Substitutions in a minibinder directed at monooxygenase ydhR

The surface of monooxygenase ydhR covered by the binder consisted mainly of two helical stretches. One presented aspartates alongside alanines and a glutamine, and the other presented arginines alongside further alanines. The binder, a 90-residue miniprotein, met this surface with its first and third helices.

Target sequence: MIIEIVSFRLPEGTTQEDVLADARAVVAQWQSDPDLIRKHFARAEDGSHAGIYIWPSREAAQRAHDADWIARFQARTGTVPSFSYFDVFMLIDNEAGTVREFPID

Starting binder sequence: SKEEEARREVFELAIEDEKIVETGEKLSAEEIKKLVERLYKIVEDLPKEEAEQAVKNGMVFFDAILKRQPEVANEVKKFLAEEYLKFAKQ

Predicted complex (target, then binder):
Amino acid sequence: MIIEIVSFRLPEGTTQEDVLADARAVVAQWQSDPDLIRKHFARAEDGSHAGIYIWPSREAAQRAHDADWIARFQARTGTVPSFSYFDVFMLIDNEAGTVREFPID
Amino acid sequence: SKEEEARREVFELAIEDEKIVETGEKLSAEEIKKLVERLYKIVEDLPKEEAEQAVKNGMVFFDAILKRQPEVANEVKKFLAEEYLKFAKQ
Repeated sequence: MIIEIVSFRLPEGTTQEDVLADARAVVAQWQSDPDLIRKHFARAEDGSHAGIYIWPSREAAQRAHDADWIARFQARTGTVPSFSYFDVFMLIDNEAGTVREFPID
Repeated sequence: SKEEEARREVFELAIEDEKIVETGEKLSAEEIKKLVERLYKIVEDLPKEEAEQAVKNGMVFFDAILKRQPEVANEVKKFLAEEYLKFAKQ
């Protein structure tokens, strides 16, 4: 299980309404992804944005965020996203009332 | 300003194009040509360098749409070349 953080800064003058419209346009894509566990669309305090994804593997993340996806993202937003990856070794889920552990090689 | 409005319209069109790509919506050649015409109309209100970049960015979406629809690709690609030539002469 991994966390992927896709970070970017939108051009000056982009409104939160524009950001929400962009997020809504991709809901069907992410809902239909057979591997995606969870995605948060988030705004940082400094005004930058992130997609925070929970995937079963890095390979699943990289299949979704391939070169074509990056090209369209850059064409749409005018920015090159950065990618950060975290191997999840433990998850506390208070909504489900569970604790899960994951092997890290 | 007209330029600020055009920048928002480029972004709004890109959002619609991405939705088409991601949903796999099939479009007629005429419908794709209307998206192309809309892009070229919007960029008339942009400075030259921004207009050129917006056209380049739009081609990424049209290429992605056409990859799913080879039956209309030749007709639409011809239209794209014609529209680019008109744009480049300005």

All structures and binding effects were predictions, drawn from the evaluation of modelled interfaces and not from experiment. Each mutant was made from, and compared with, the working design, meaning the best design up to that point.

(1) Phe11Glu replaced an aromatic residue of the binder's first helix that lay against target Asp18, Asp22 and Arg76. The mutant was predicted to bind far worse and was set aside. No reliable model of its complex emerged. The mutation probably removed a broad packing surface while bringing a negative charge close to the target aspartates.

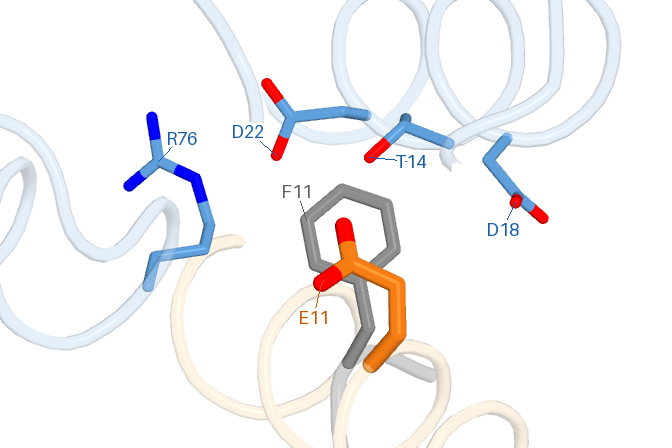
Phe11Glu near target Asp18, Asp22 and Arg76, with the old side chain in gray, the new one in orange and target residues in blue. These views use one predicted model apiece and draw its polar contacts as dashes; some don't hold up in repeat predictions, and the text doesn't count them.

(2) Ile15His and Glu18Gln were combined in the first helix. Binder Ile15 had rested on target Ala21 and Asp22, while binder Glu18 had formed salt bridges with target Arg72 and Arg76 and packed against the latter. The pair was predicted to be strongly deleterious, and the binder could not be placed with confidence. Loss of aliphatic packing, of charge pairing or of both could have been responsible.

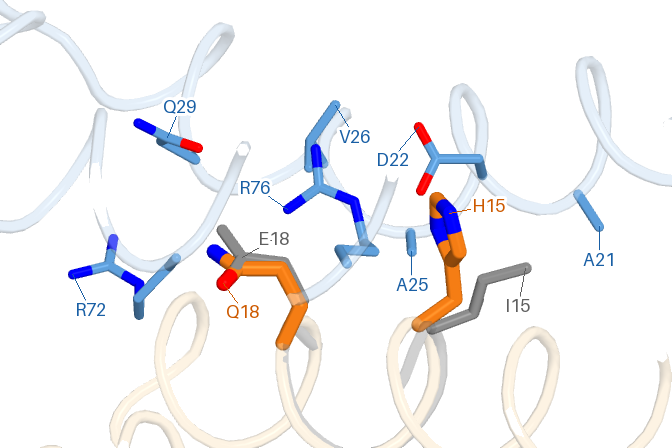
Ile15His and Glu18Gln with target Ala21, Asp22, Arg72 and Arg76.

(3) Glu12Arg reversed the charge of a first-helix glutamate that sat close to target Asp18. This mutant was predicted to bind better and became the working design. The new arginine formed a salt bridge with Asp18, so the gain likely came from turning a repulsion into an attraction.

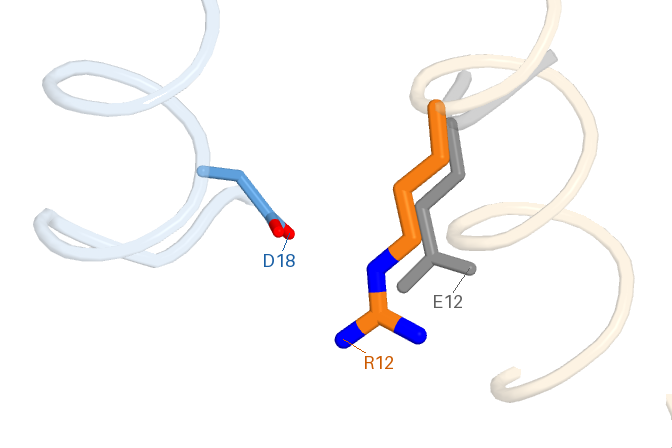
Glu12Arg beside target Asp18.

(4) Ala14Arg lengthened a first-helix side chain that had touched target Arg76. The prediction was for worse binding, and alanine was retained. Binder Arg14 still packed against Arg76 but found no new partner. A long, positive side chain was presumably harder to accommodate beside the target arginine than a methyl group.

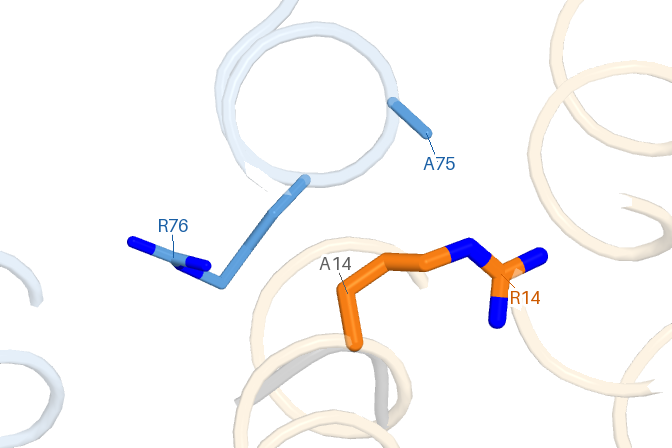
Ala14Arg with target Ala75 and Arg76.

(5) Ala14Glu put an acid in place of the same alanine next to target Arg76. It was predicted to be highly deleterious, and no dependable binding arrangement was found. Although opposite charges might have been expected to pair, both charges had now fared worse than alanine, suggesting that the position was limited by space.

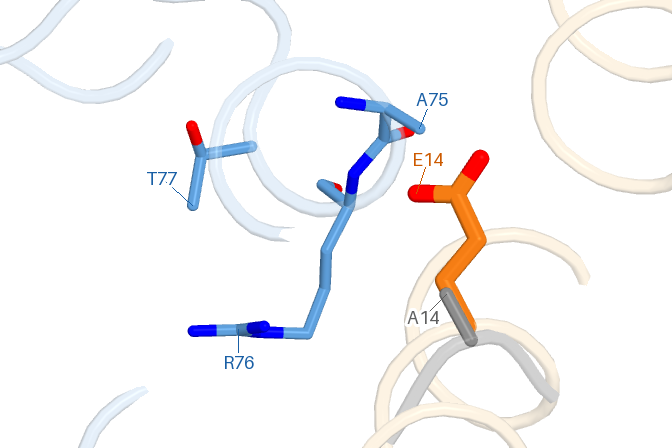
Ala14Glu with target Ala75, Arg76 and Thr77.

(6) Asn57Asp altered a residue in the binder's third helix that contacted target Ala75. The mutant was predicted to bind much worse. Its position on the target was uncertain, leaving no new contacts to explain the result. Because the two side chains are nearly the same shape, one possible cause was the cost of holding a charge against a nonpolar patch.

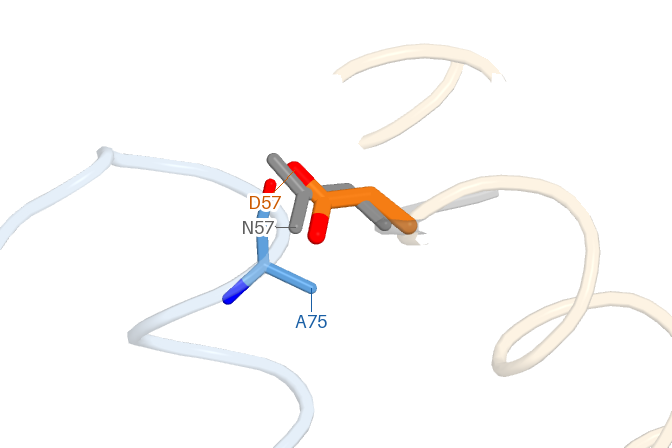
Asn57Asp beside target Ala75.

(7) Arg12Glu was paired with Lys78Asn. Binder Arg12 had formed the salt bridge to target Asp18, whereas Lys78, in the binder's fourth helix, had no consistent contact with the target. Together they were predicted to be deleterious, and neither was kept. Neither new residue engaged the target steadily. In light of mutant 3, the lost salt bridge was the likelier cause, although Lys78Asn was not examined alone.

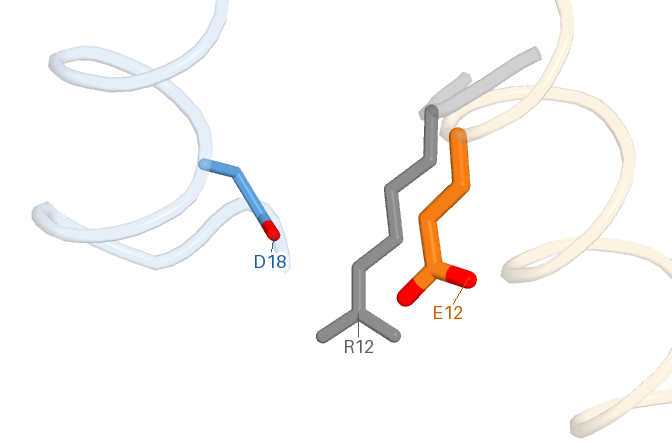
Arg12Glu beside target Asp18.

(8) Ala14Gln introduced a neutral amide where the binder's methyl group had met target Arg76. Far worse binding was predicted. The glutamine still touched Arg76, but binder Ile15 lost its packing against target Ala21, as did binder Glu18 against Arg76. Added bulk thus appeared to disturb neighboring contacts even without a charge, though the contacts did not explain why the larger arginine had cost less.

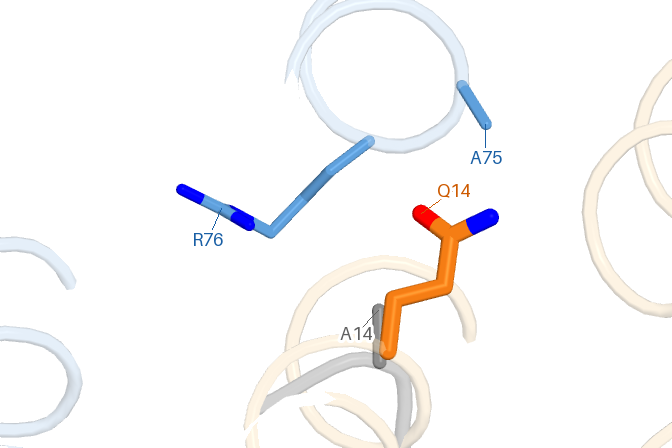
Ala14Gln with target Ala75 and Arg76.

(9) Glu18Gln, this time alone, neutralized the binder glutamate that bridged target Arg72 and Arg76. The mutant was predicted to bind worse. Glutamine kept the packing against Arg76 but not the salt bridges. Elsewhere, binder Phe11 reached target Thr14, and binder Val60 parted from target Ala71. With side-chain size almost unchanged, the missing negative charge was the probable cause.

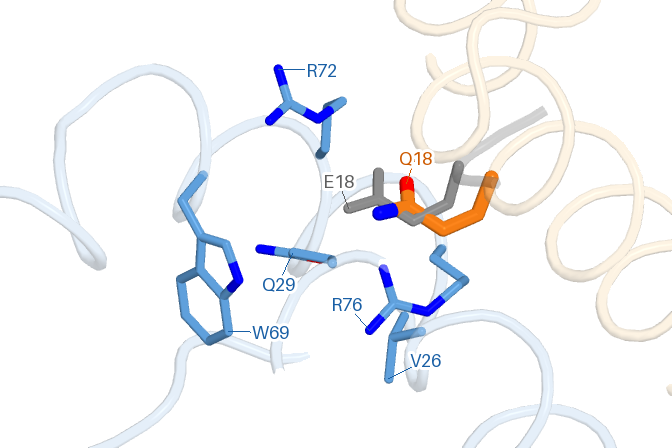
Glu18Gln among target Val26, Gln29, Trp69, Arg72 and Arg76.

(10) Phe11Lys exchanged the binder ring lying on target Asp18, Asp22 and Arg76 for a flexible, positive side chain. The mutation was predicted to be severely deleterious and gave no trustworthy model of the complex. Lysine might have complemented the aspartates, yet it fared poorly, as glutamate had, which implied a need for the ring's large nonpolar surface.

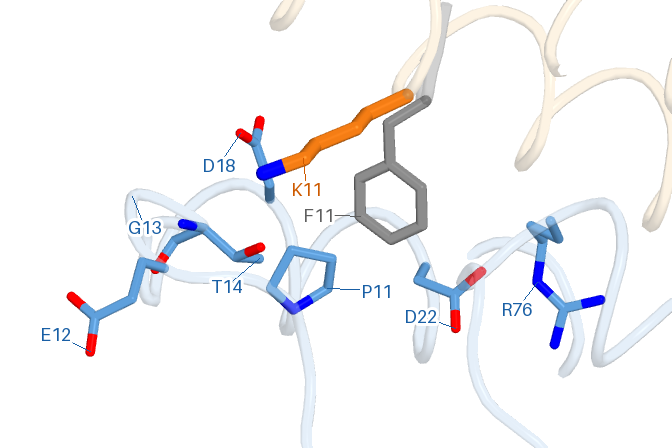
Phe11Lys with target Thr14, Asp18, Asp22 and Arg76.

(11) Ile15Lys placed a positive charge where the binder's isoleucine had packed against target Ala21 and Asp22. This mutant was predicted to bind far worse, and its contacts could not be assigned reliably. Any attraction to Asp22 apparently failed to make up for the loss of a branched hydrophobic side chain.

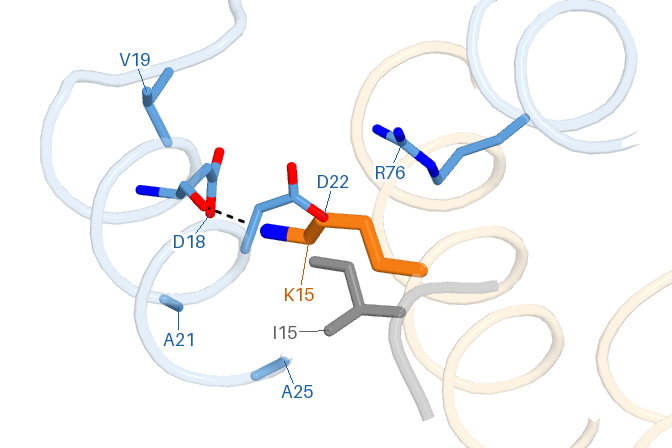
Ile15Lys with target Asp18, Ala21, Asp22 and Ala25.

(12) Lys19Glu, in the first helix, was combined with Phe61Leu, in the third. Binder Lys19 had touched target Ala25, and binder Phe61 had lain across target Arg72, Ala75 and Arg76. The combination was predicted to be beneficial, and both mutations entered the working design. Glu19 stayed on Ala25, while Leu61 kept Arg72 and Ala75 but no longer reached Arg76. Binder Phe11 gained contacts with target Thr14 and Thr77, and binder Ala64 with target Arg72, although binder Glu22 lost its hydrogen bond to target Gln29. The smaller leucine may have let the helices settle more closely, but this mutant alone could not apportion the gain.

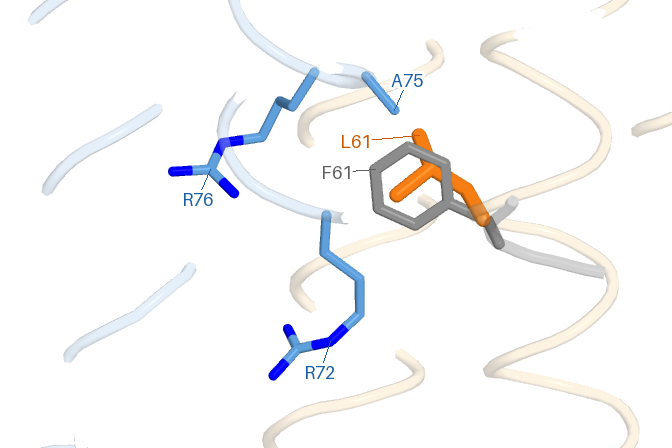
Phe61Leu with target Arg72, Ala75 and Arg76.

(13) Ala14Ser and Glu18Asp changed binder residues that both rested on target Arg76, with the glutamate also forming salt bridges to it and to target Arg72. The mutant was predicted to bind worse and was not retained. The serine formed a hydrogen bond to the Arg76 backbone, and the aspartate preserved the salt bridges, but binder Val60 lost contact with Arg72. These contacts did not clearly explain the decline. Either the slightly larger serine or the shorter acid could have strained the fit.

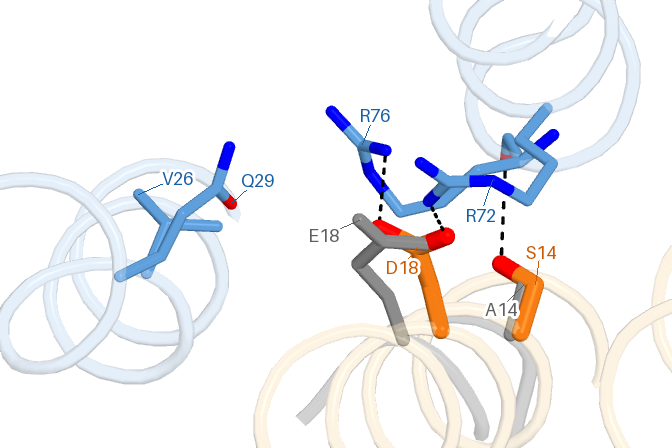
Ala14Ser and Glu18Asp with target Val26, Gln29, Arg72 and Arg76.

(14) Glu22Asn shortened and neutralized a first-helix residue that lay against target Gln29 and formed a salt bridge with target Arg72. Binding was predicted to be better, and the mutation was carried forward. Asparagine gave up the salt bridge, stayed against Gln29 and made a hydrogen bond to the backbone of target Ala25. That bond may have been worth more than the ion pair, particularly as Arg72 was still paired with binder Glu18.

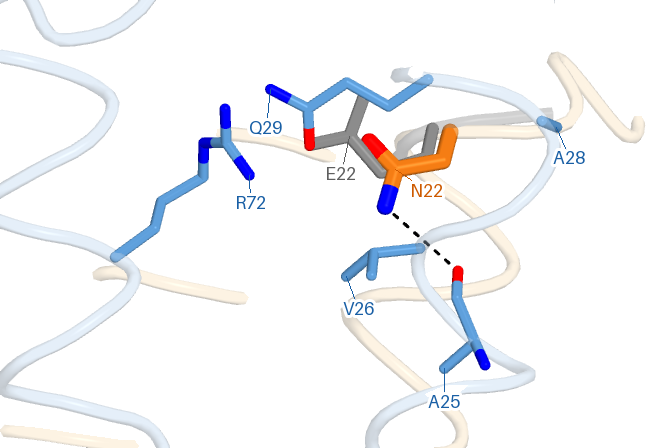
Glu22Asn with target Ala25, Gln29 and Arg72.

(15) Arg8Gln and Glu18Ile were made together in the first helix. Binder Arg8, initially salt-bridged to target Asp18, by now only grazed that residue and target Gly13, whereas binder Glu18 still bridged target Arg72 and Arg76. The mutant was predicted to bind much worse, with no convincing placement on the target. Given mutant 9, removal of the glutamate's charge probably contributed, but an effect of Arg8Gln could not be excluded.

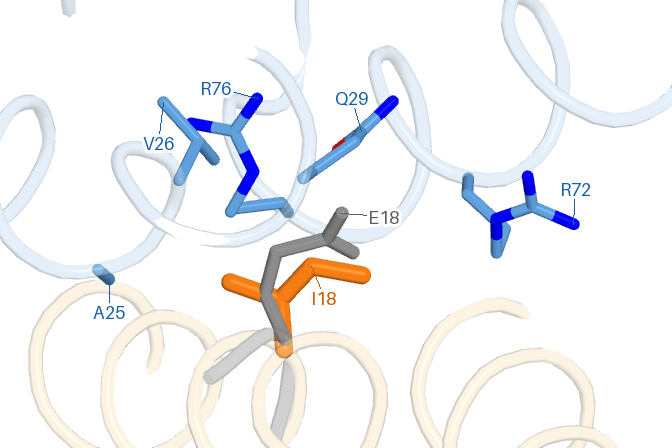
Glu18Ile with target Val26, Gln29, Arg72 and Arg76.

(16) Glu19Lys restored the starting residue at a binder position that touched target Ala25. It was predicted to be about neutral, so the working design kept glutamate. Lysine made the same contact, suggesting that the sign of the charge mattered little here and that Phe61Leu had supplied most of the gain in mutant 12.

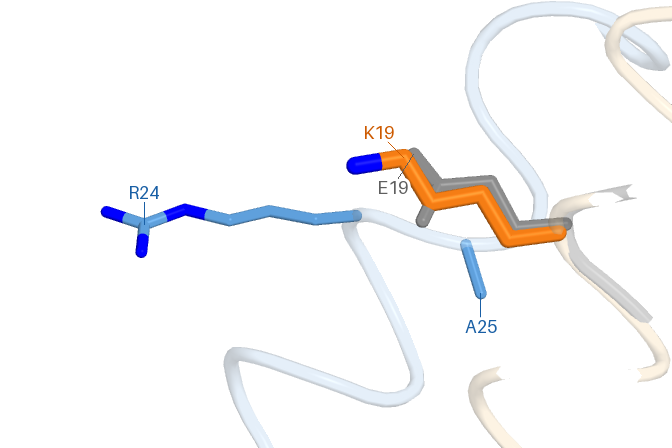
Glu19Lys with target Arg24 and Ala25.

The best design overall was mutant 14, which carried Glu12Arg, Lys19Glu, Glu22Asn and Phe61Leu. It was predicted to bind far better than the starting design, and its interface was modelled with confidence.

Final binder sequence: SKEEEARREVFRLAIEDEEIVNTGEKLSAEEIKKLVERLYKIVEDLPKEEAEQAVKNGMVLFDAILKRQPEVANEVKKFLAEEYLKFAKQ

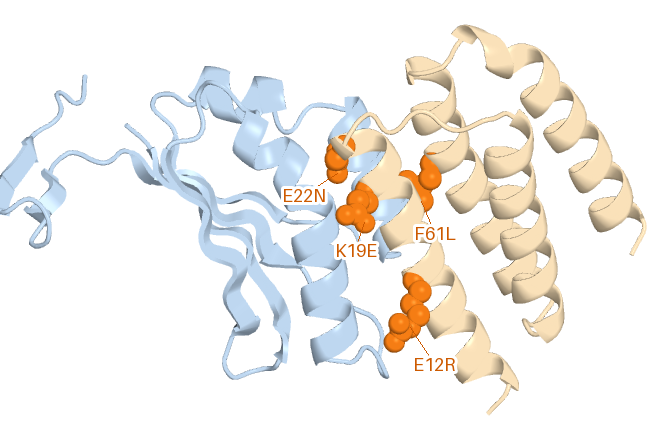
The whole final complex, with the target in pale blue, the binder in pale orange and side chains that differ from the start as orange spheres.

Taken together, the predictions favored a first helix that combined nonpolar packing with well-placed charges. Binder Phe11 spanned both target stretches, Ile15 covered target Ala21 and Asp22, and a small Ala14 fitted against target Arg76. Arginine was preferred at binder position 12, opposite target Asp18, and glutamate at binder position 18, paired with target Arg72 and Arg76. Binder position 22 did better with an asparagine bonded to the target backbone, while position 19 accepted either charge. In the third helix, the predictions favored a neutral Asn57 against target Ala75 and, probably, leucine over phenylalanine at position 61. Binder Val21, Val60 and Ala64 also packed against target Arg72 but were never varied. The changes to avoid, by these predictions, were a charge at binder position 11 or 15, an acid at 12 or 57, extra bulk at 14 and loss of the acid at 18.